# Substitutions in a minibinder against an OmpR family response regulator

The target is a DNA-binding response regulator of the OmpR family from Niveibacterium.

Target sequence: MAKRVLILDPDESIVVSLEFLLHRAGYTVLVADAASSLLDQIVNEAPDVVVLADEQRQGADGFELCRAVCAERPAPPVLMLASRARDADAAKARAVGAADFLAKPFPTRDFLERIARLASEVV

Starting binder sequence: SDAFAYMLLRVLKNLLEMAGSSESGPENWEEIQKLAEEFVEEYPPLYRSRRSRRARRAARRRRRRR

In silico complex, binder last:
Amino acid sequence: MAKRVLILDPDESIVVSLEFLLHRAGYTVLVADAASSLLDQIVNEAPDVVVLADEQRQGADGFELCRAVCAERPAPPVLMLASRARDADAAKARAVGAADFLAKPFPTRDFLERIARLASEVV
Amino acid sequence: SDAFAYMLLRVLKNLLEMAGSSESGPENWEEIQKLAEEFVEEYPPLYRSRRSRRARRAARRRRRRR
């Protein structure tokens, strides 16, 4: 069965880019409608990996969304995407429970390798 | 058409930037070209389908509100 990856990023061009890459790599891709519906979609769609941007629209905080996702049972692993490469942001991602962290822009191969690792760790 | 071209170009730019970060050097240009060609081929029919579904949904909502 193909692994399922759910994406929430306010930059539509990033979403289309990652959707294309993930489909090409054999994943089933789900796109979140909005930050406000993310948890409901996780429950309903049961993704194997969640890709979550740190920057969000309308006062949403991507790190707090990650914390909420990680509080779900079962909690899918979260790969956070950051708009900046900062040590403090990587530490914050870990503190809220993110399984991994990548700063934009990132190599295609690096992204796909991390997705594959996280998807294989789901029991 | 303008929205179509804009998104196509933005995605191609993203894909090139993500490929340009590769450590492999010039031998990867063939792979990068193939990736871009695949996206260009896949995106137009998908874009049309998505816009058609949105237009039909909007038309149904407008009729329902009357």

All structures and changes in binding described here are computational predictions, not experimental observations.

1. The first mutant carries F39E, in helix 2 of the binder, where the phenylalanine rests against target V16 and F20. The substitution is predicted to be severely damaging, and the starting design remains the running best. No reliable bound arrangement emerges, probably because a charged carboxylate is a poor replacement for an aromatic ring against two nonpolar side chains.

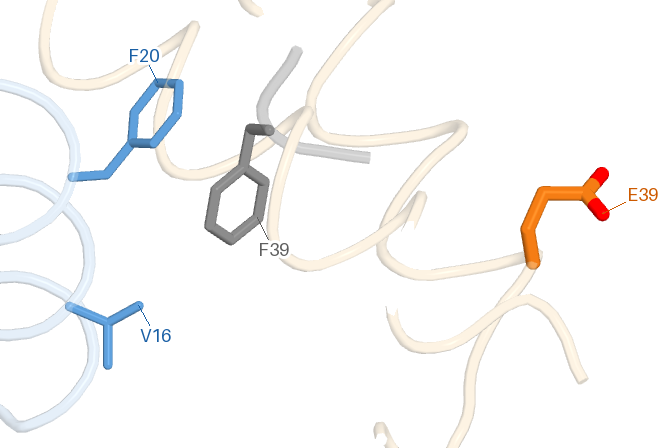
F39E overlaid on the earlier pose, with the old side chain in gray, the new one in orange and target V16 and F20 in blue. Here and below, any dashes link polar atoms that lie close in one sampled model; the discussion ignores those that don't recur across predictions.

2. N14V and M18L both lie in helix 1. Binder N14 hydrogen bonds to target S13 and S17, while M18 contacts target L21 and F106 and shares a backbone hydrogen bond with T108. The mutant ranks far lower than the running best and cannot be placed with confidence. Valine lacks the hydrogen-bonding amide and leucine lacks methionine's reach, so either could be responsible.

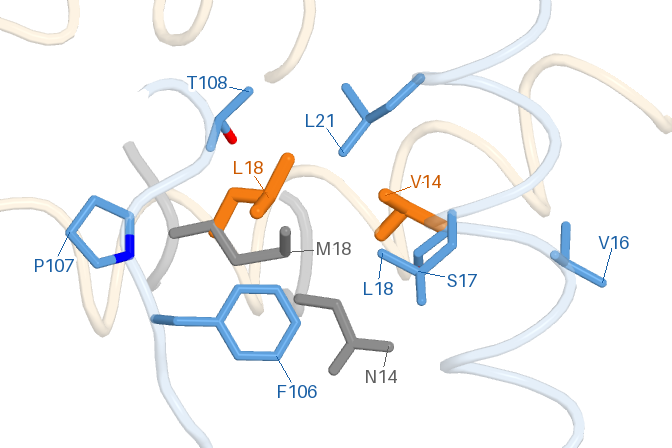
N14V and M18L overlaid on the earlier pose, near target S17, L21, F106 and T108.

3. L15Q replaces a helix 1 leucine that lies against target F20 and L21. It is predicted to be very harmful, leaving the binding mode uncertain. This hydrophobic patch probably cannot compensate a glutamine amide for its lost hydrogen bonds to water.

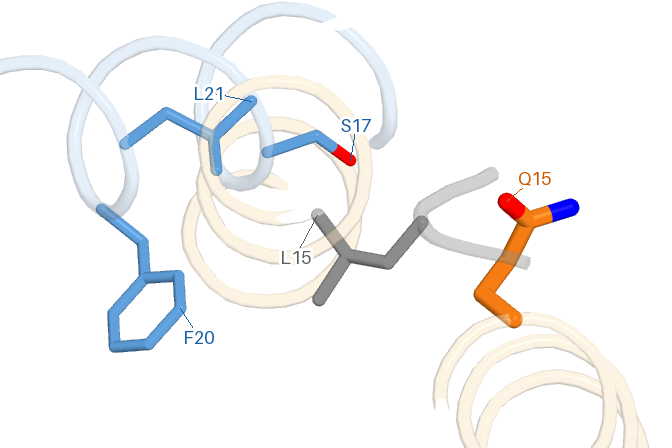
L15Q overlaid on the earlier pose, beside target S17, F20 and L21.

4. M18T changes only the binder methionine that reaches target L21 and F106 and bonds to the backbone of T108. The predicted damage is large, and no dependable complex results. A short, polar, β-branched residue probably cannot fill the same space and may disturb the helix.

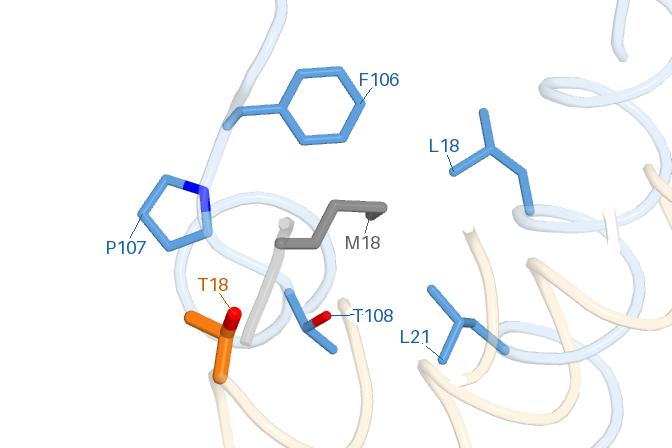
M18T overlaid on the earlier pose, near target L21, F106, P107 and T108.

5. This mutant combines A3E, M7L and N14L in helix 1 with E38D in helix 2. Binder A3 has no stable contact, M7 touches target E12 and S13, N14 bonds to target S13 and S17, and E38 meets target F20 while forming a salt bridge with R24. The combination ranks lower than the running best. Its placement is too uncertain to reveal new contacts or implicate any one substitution.

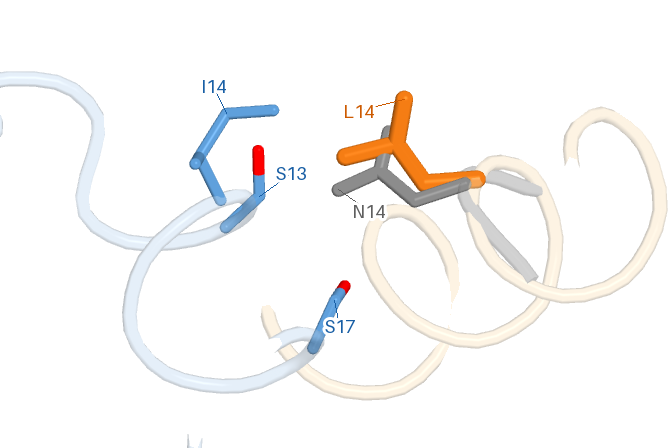
N14L with target S13, I14 and S17.

6. E23I alters a binder loop residue that has no lasting contact with the target. The substitution is predicted to be tolerated, ranking about level with the running best, and is not retained. Isoleucine also stays uninvolved, which probably explains the indifference, although binder R57 now touches target D33.

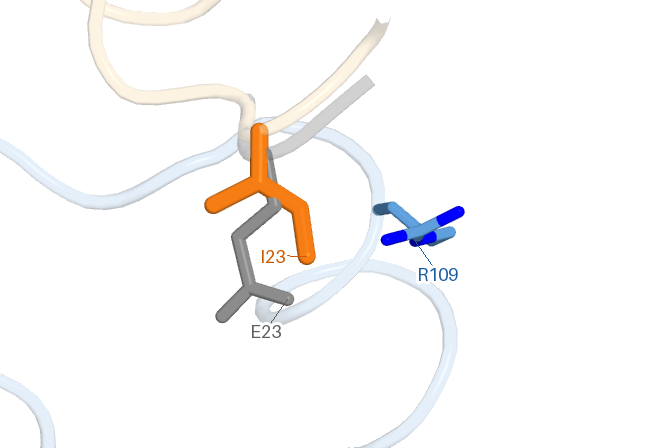
E23I with target R109.

7. V11L enlarges the helix 1 valine nestled among target S13, V16 and S17. This mutant ranks much lower and has no well-defined bound position. The likely cause is crowding, with the longer leucine holding the binder and target helices apart.

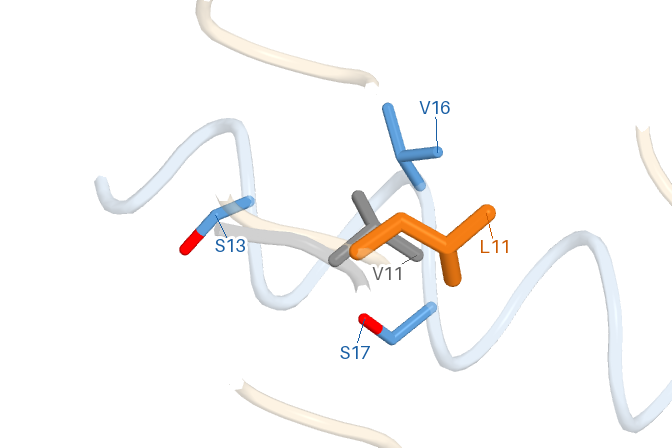
V11L with target S13, V16 and S17.

8. V11I keeps the β-branching of the same valine and adds one carbon opposite target S13, V16 and S17. It is predicted to be highly damaging, again without a trustworthy complex. Since isoleucine preserves both branching and hydrophobicity, size appears to be the limitation.

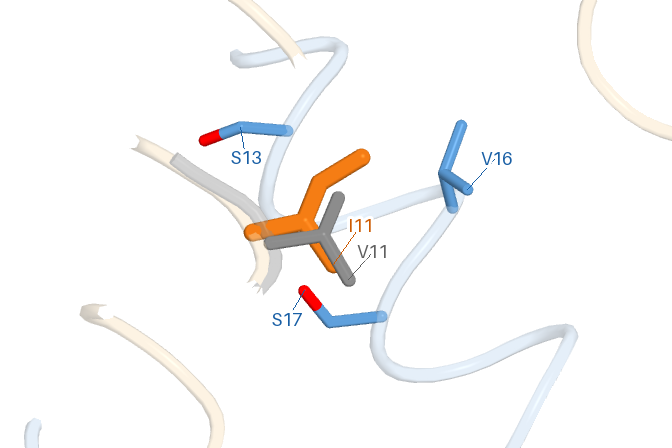
V11I with target S13, V16 and S17.

9. R10Y in helix 1 accompanies E38Q, F39L and E42G in helix 2. Binder R10 forms a salt bridge with target D11 and a hydrogen bond with S13. The other three all touch target F20, with E38 also reaching target R24 and F39 target V16. The set ranks far below the running best, and its contacts cannot be resolved. Lost charge pairs, a missing aromatic ring and a helix-weakening glycine could all contribute.

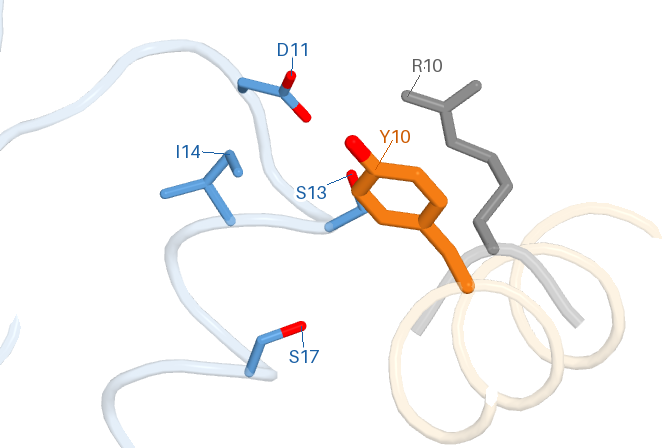
R10Y with target D11, S13, I14 and S17.

10. E42A shortens a helix 2 glutamate lying against target F20. The substitution is predicted to be advantageous and enters the running best. Alanine keeps the contact, and binder R57 gains one with target D33. A helix-favoring methyl group probably suits the aromatic ring better than a carboxylate that needs to stay hydrated.

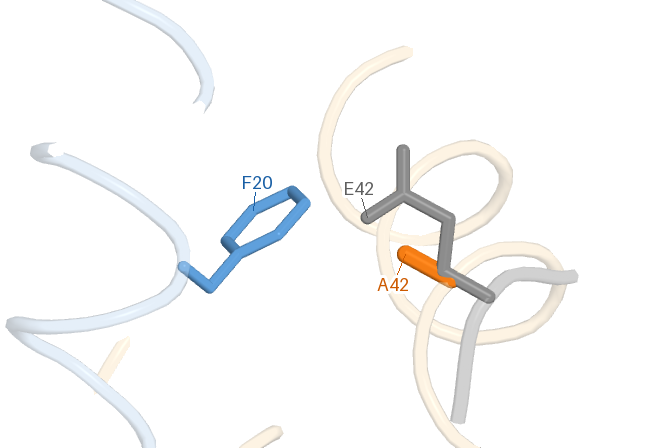
E42A with target F20.

11. S22K in the binder loop is combined with R53G, R54F and R60Y in helix 2. S22 has no steady partner, R53 grazes target E19 and V31, R54 forms a salt bridge with target E12, and R60 just reaches target D33. Together they are predicted to be harmful. None of the new residues holds a contact, and binder R57 leaves target D33, although binder Y43 gains target V16. Removing positive charge opposite an acidic surface is a plausible cause, but the individual effects are not separable.

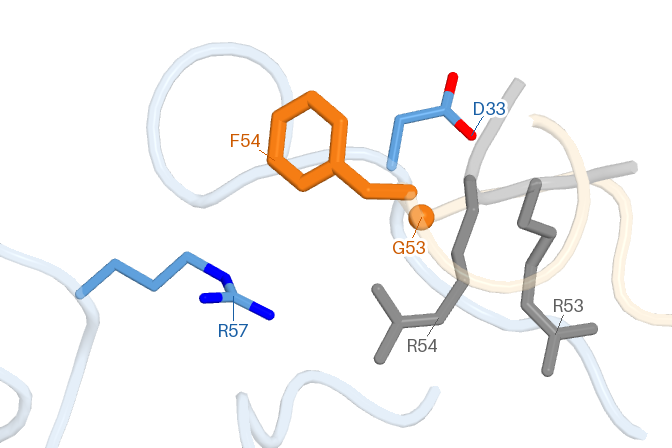
R53G and R54F, with the old binder overlaid on the new pose, near target D33 and R57.

12. M7L replaces the helix 1 methionine that touches target E12 and S13. The mutant ranks far lower than the running best. Leucine keeps both partners and binder Y43 gains target V16, but binder R50 loses V16 and binder R54 loses its salt bridge to target E12. The local contacts do not explain so large a drop, though the branched side chain may shift how the binder sits.

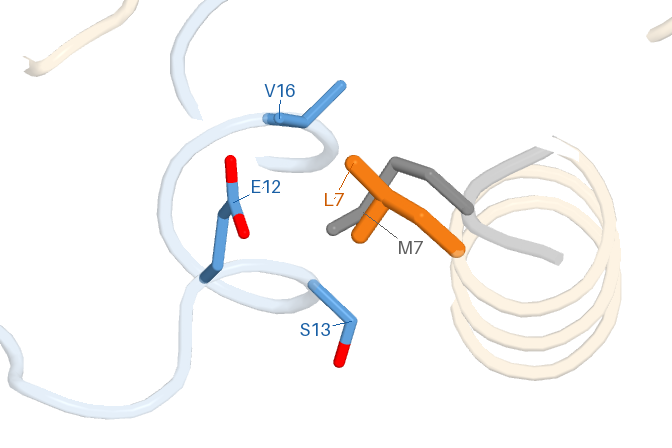
M7L with target E12, S13 and V16.

13. V11H places an imidazole ring where the binder's valine meets target S13, V16 and S17. Severe harm is predicted, and no credible binding mode is found. As with leucine and isoleucine, the side chain is probably too large for the site.

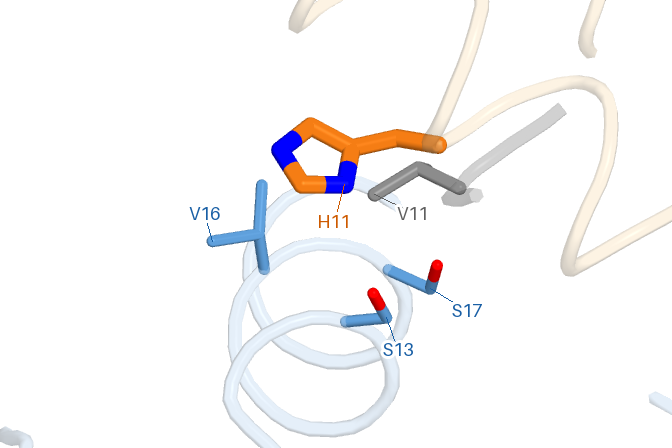
V11H with target S13, V16 and S17.

14. E38D and P45R both alter helix 2, where E38 contacts target F20 and pairs with R24, and P45 has no stable contact. The mutant ranks higher, and both substitutions join E42A in the running best. Aspartate preserves both interactions, while R45 finds no steady partner. Binder L46 gains target F20 and binder R50 forms a salt bridge with target E12, as F39 and R50 lose target V16. Removing a proline may regularize the helix, though the shorter acid could also contribute.

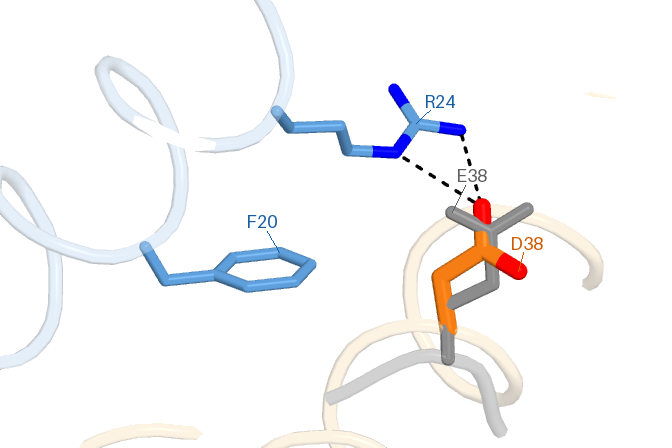
E38D with target F20 and R24.

15. V11A trims the helix 1 valine facing target S13, V16 and S17. It is predicted to be damaging and is not kept. Alanine still touches target S13 and V16, and its backbone hydrogen bonds to S17. Elsewhere, binder M7, M18 and R45 gain contacts with target V16, T108 and H23, respectively, while binder L46 loses target E19. Alanine seems to fit the site but leave it underfilled.

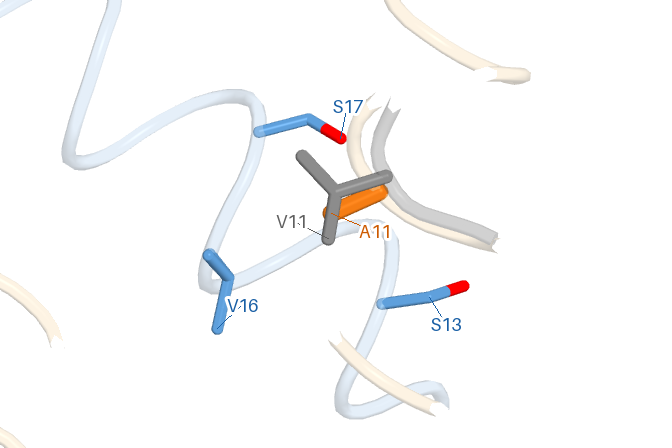
V11A with target S13, V16 and S17.

16. S22N changes a binder loop serine with no persistent target contact. The substitution is predicted to be helpful and is carried forward. Asparagine hydrogen bonds to the backbone of target T108 and R109 and to the T108 side chain, and it lies against R109, while binder M18 loses target L21. The longer amide probably anchors a target loop that serine could not reach.

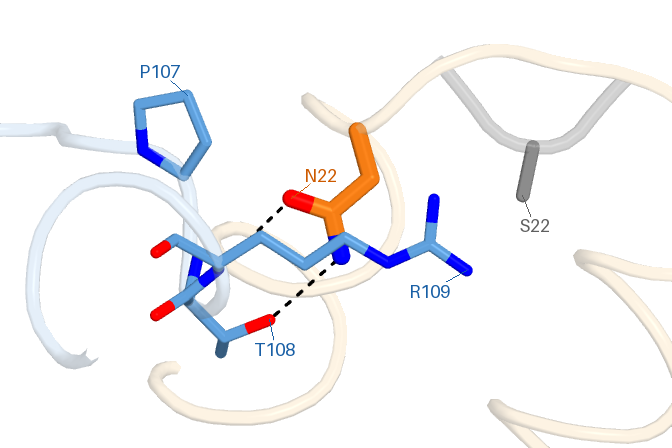
S22N, with the old binder overlaid on the new pose, beside target P107, T108 and R109.

17. N14L and S21L put leucines into helix 1, where N14 hydrogen bonds to target S13 and S17 and S21 touches target P107. The pair is predicted to be harmless but no improvement, so the running best stands. Binder L14 meets target I14, whereas binder L21 has no stable partner. Binder F39 and Y43 gain target V16 and binder R50 settles against target E12, but N22 loses its hydrogen bonds to the target loop. New packing may roughly offset the lost polar interactions.

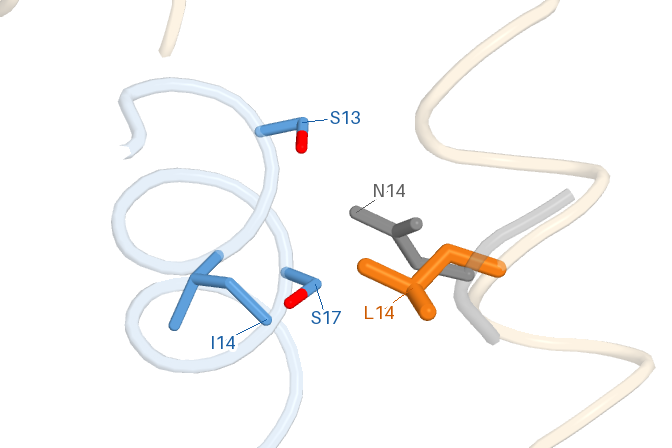
N14L with target S13, I14 and S17.

18. V11I is paired with R53M. Binder V11 sits against target S13, V16 and S17, while R53 in helix 2 now forms a salt bridge with target E19 and touches V31. The mutant ranks much lower than the running best. Isoleucine keeps valine's partners, but binder M7, R10 and N14 each lose an interaction with target S13, and M53 only brushes target V31 and D33. This suggests that extra bulk displaces helix 1, in keeping with V11I alone, and the missing salt bridge may add to the cost.

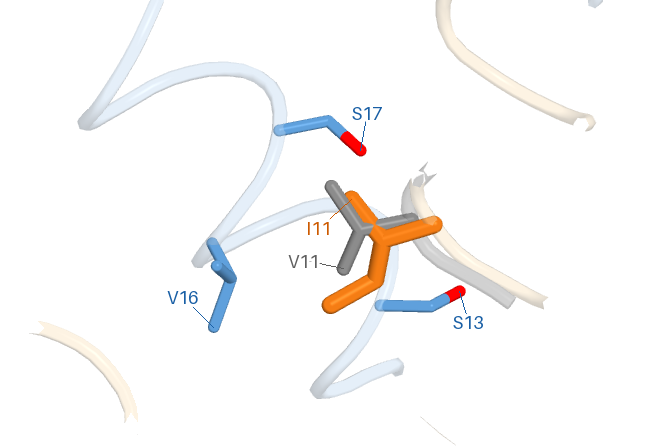
V11I with target S13, V16 and S17.

19. V11T, N14L and S21L in helix 1 are combined with S49A in helix 2. Binder V11 contacts target S13, V16 and S17, N14 bonds to target S13 and S17, S21 touches target P107, and S49 skims target E19. The combination is predicted to be advantageous and becomes the running best. T11 hydrogen bonds to target S13 while retaining V16 and S17, and L14 rests on target S13 and I14. Binder L21 covers target P105, F106 and P107, and A49 remains marginal. Binder F39 and R50 gain packing against target V16 and E12, respectively, while M7 leaves target E12 and S13 and L15 leaves target S17. Because the two leucines alone are neutral, the gain appears to require V11T, S49A or both. Threonine is the likelier contributor, offering a hydroxyl at about valine's size, but it is not tested separately.

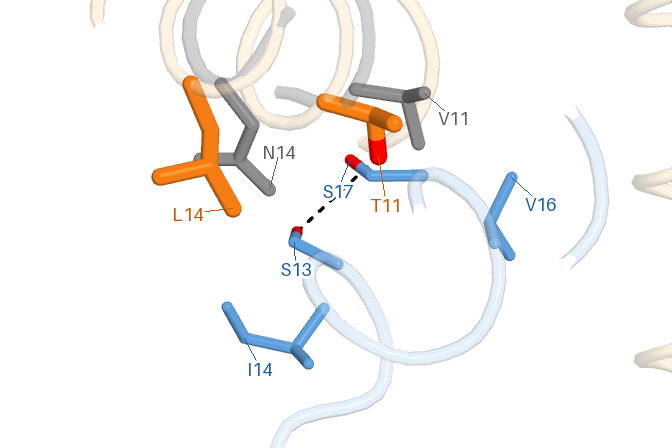
V11T and N14L with target S13, I14, V16 and S17.

The best design overall is mutant 19, which carries V11T, N14L, S21L, S22N, E38D, E42A, P45R and S49A. It ranks far higher than the starting design, and its interface is predicted with confidence.

Final binder sequence: SDAFAYMLLRTLKLLLEMAGLNESGPENWEEIQKLAEDFVEAYPRLYRARRSRRARRAARRRRRRR

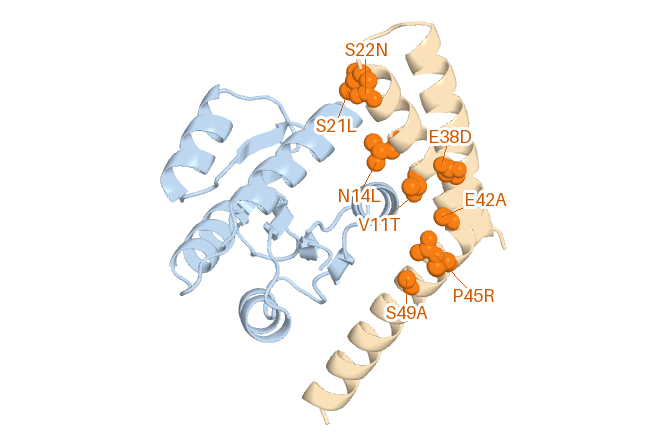
The final complex, with the target in pale blue, the binder in pale orange and side chains that differ from the start as orange spheres.

The predictions favor a binder that covers the hydrophobic patch at target V16, F20 and L21 with nonpolar side chains, here L15, L35, F39, A42 and L46. Position 11 needs a residue of about valine's size, with threonine able to bond to target S13, while position 14 accommodates asparagine or, in the combinations above, leucine. Along target P105 to R109, the favored design supplies packing from binder E17, M18 and L21 and hydrogen bonds from the amide of N22.

Complementary charges surround this core in the model. Binder R10 pairs with target D11, binder E31 and D38 with target R109 and R24, and binder R50, R53, R54, R57 and R60 with the acidic surface of target E12, E19 and D33. The predictions disfavor enlarging or shrinking binder position 11, placing polar residues at 15, 18 or 39, and putting leucine at 7 or glutamate at 42. Removing the interface arginines also looks unfavorable, although that evidence comes only from combined substitutions.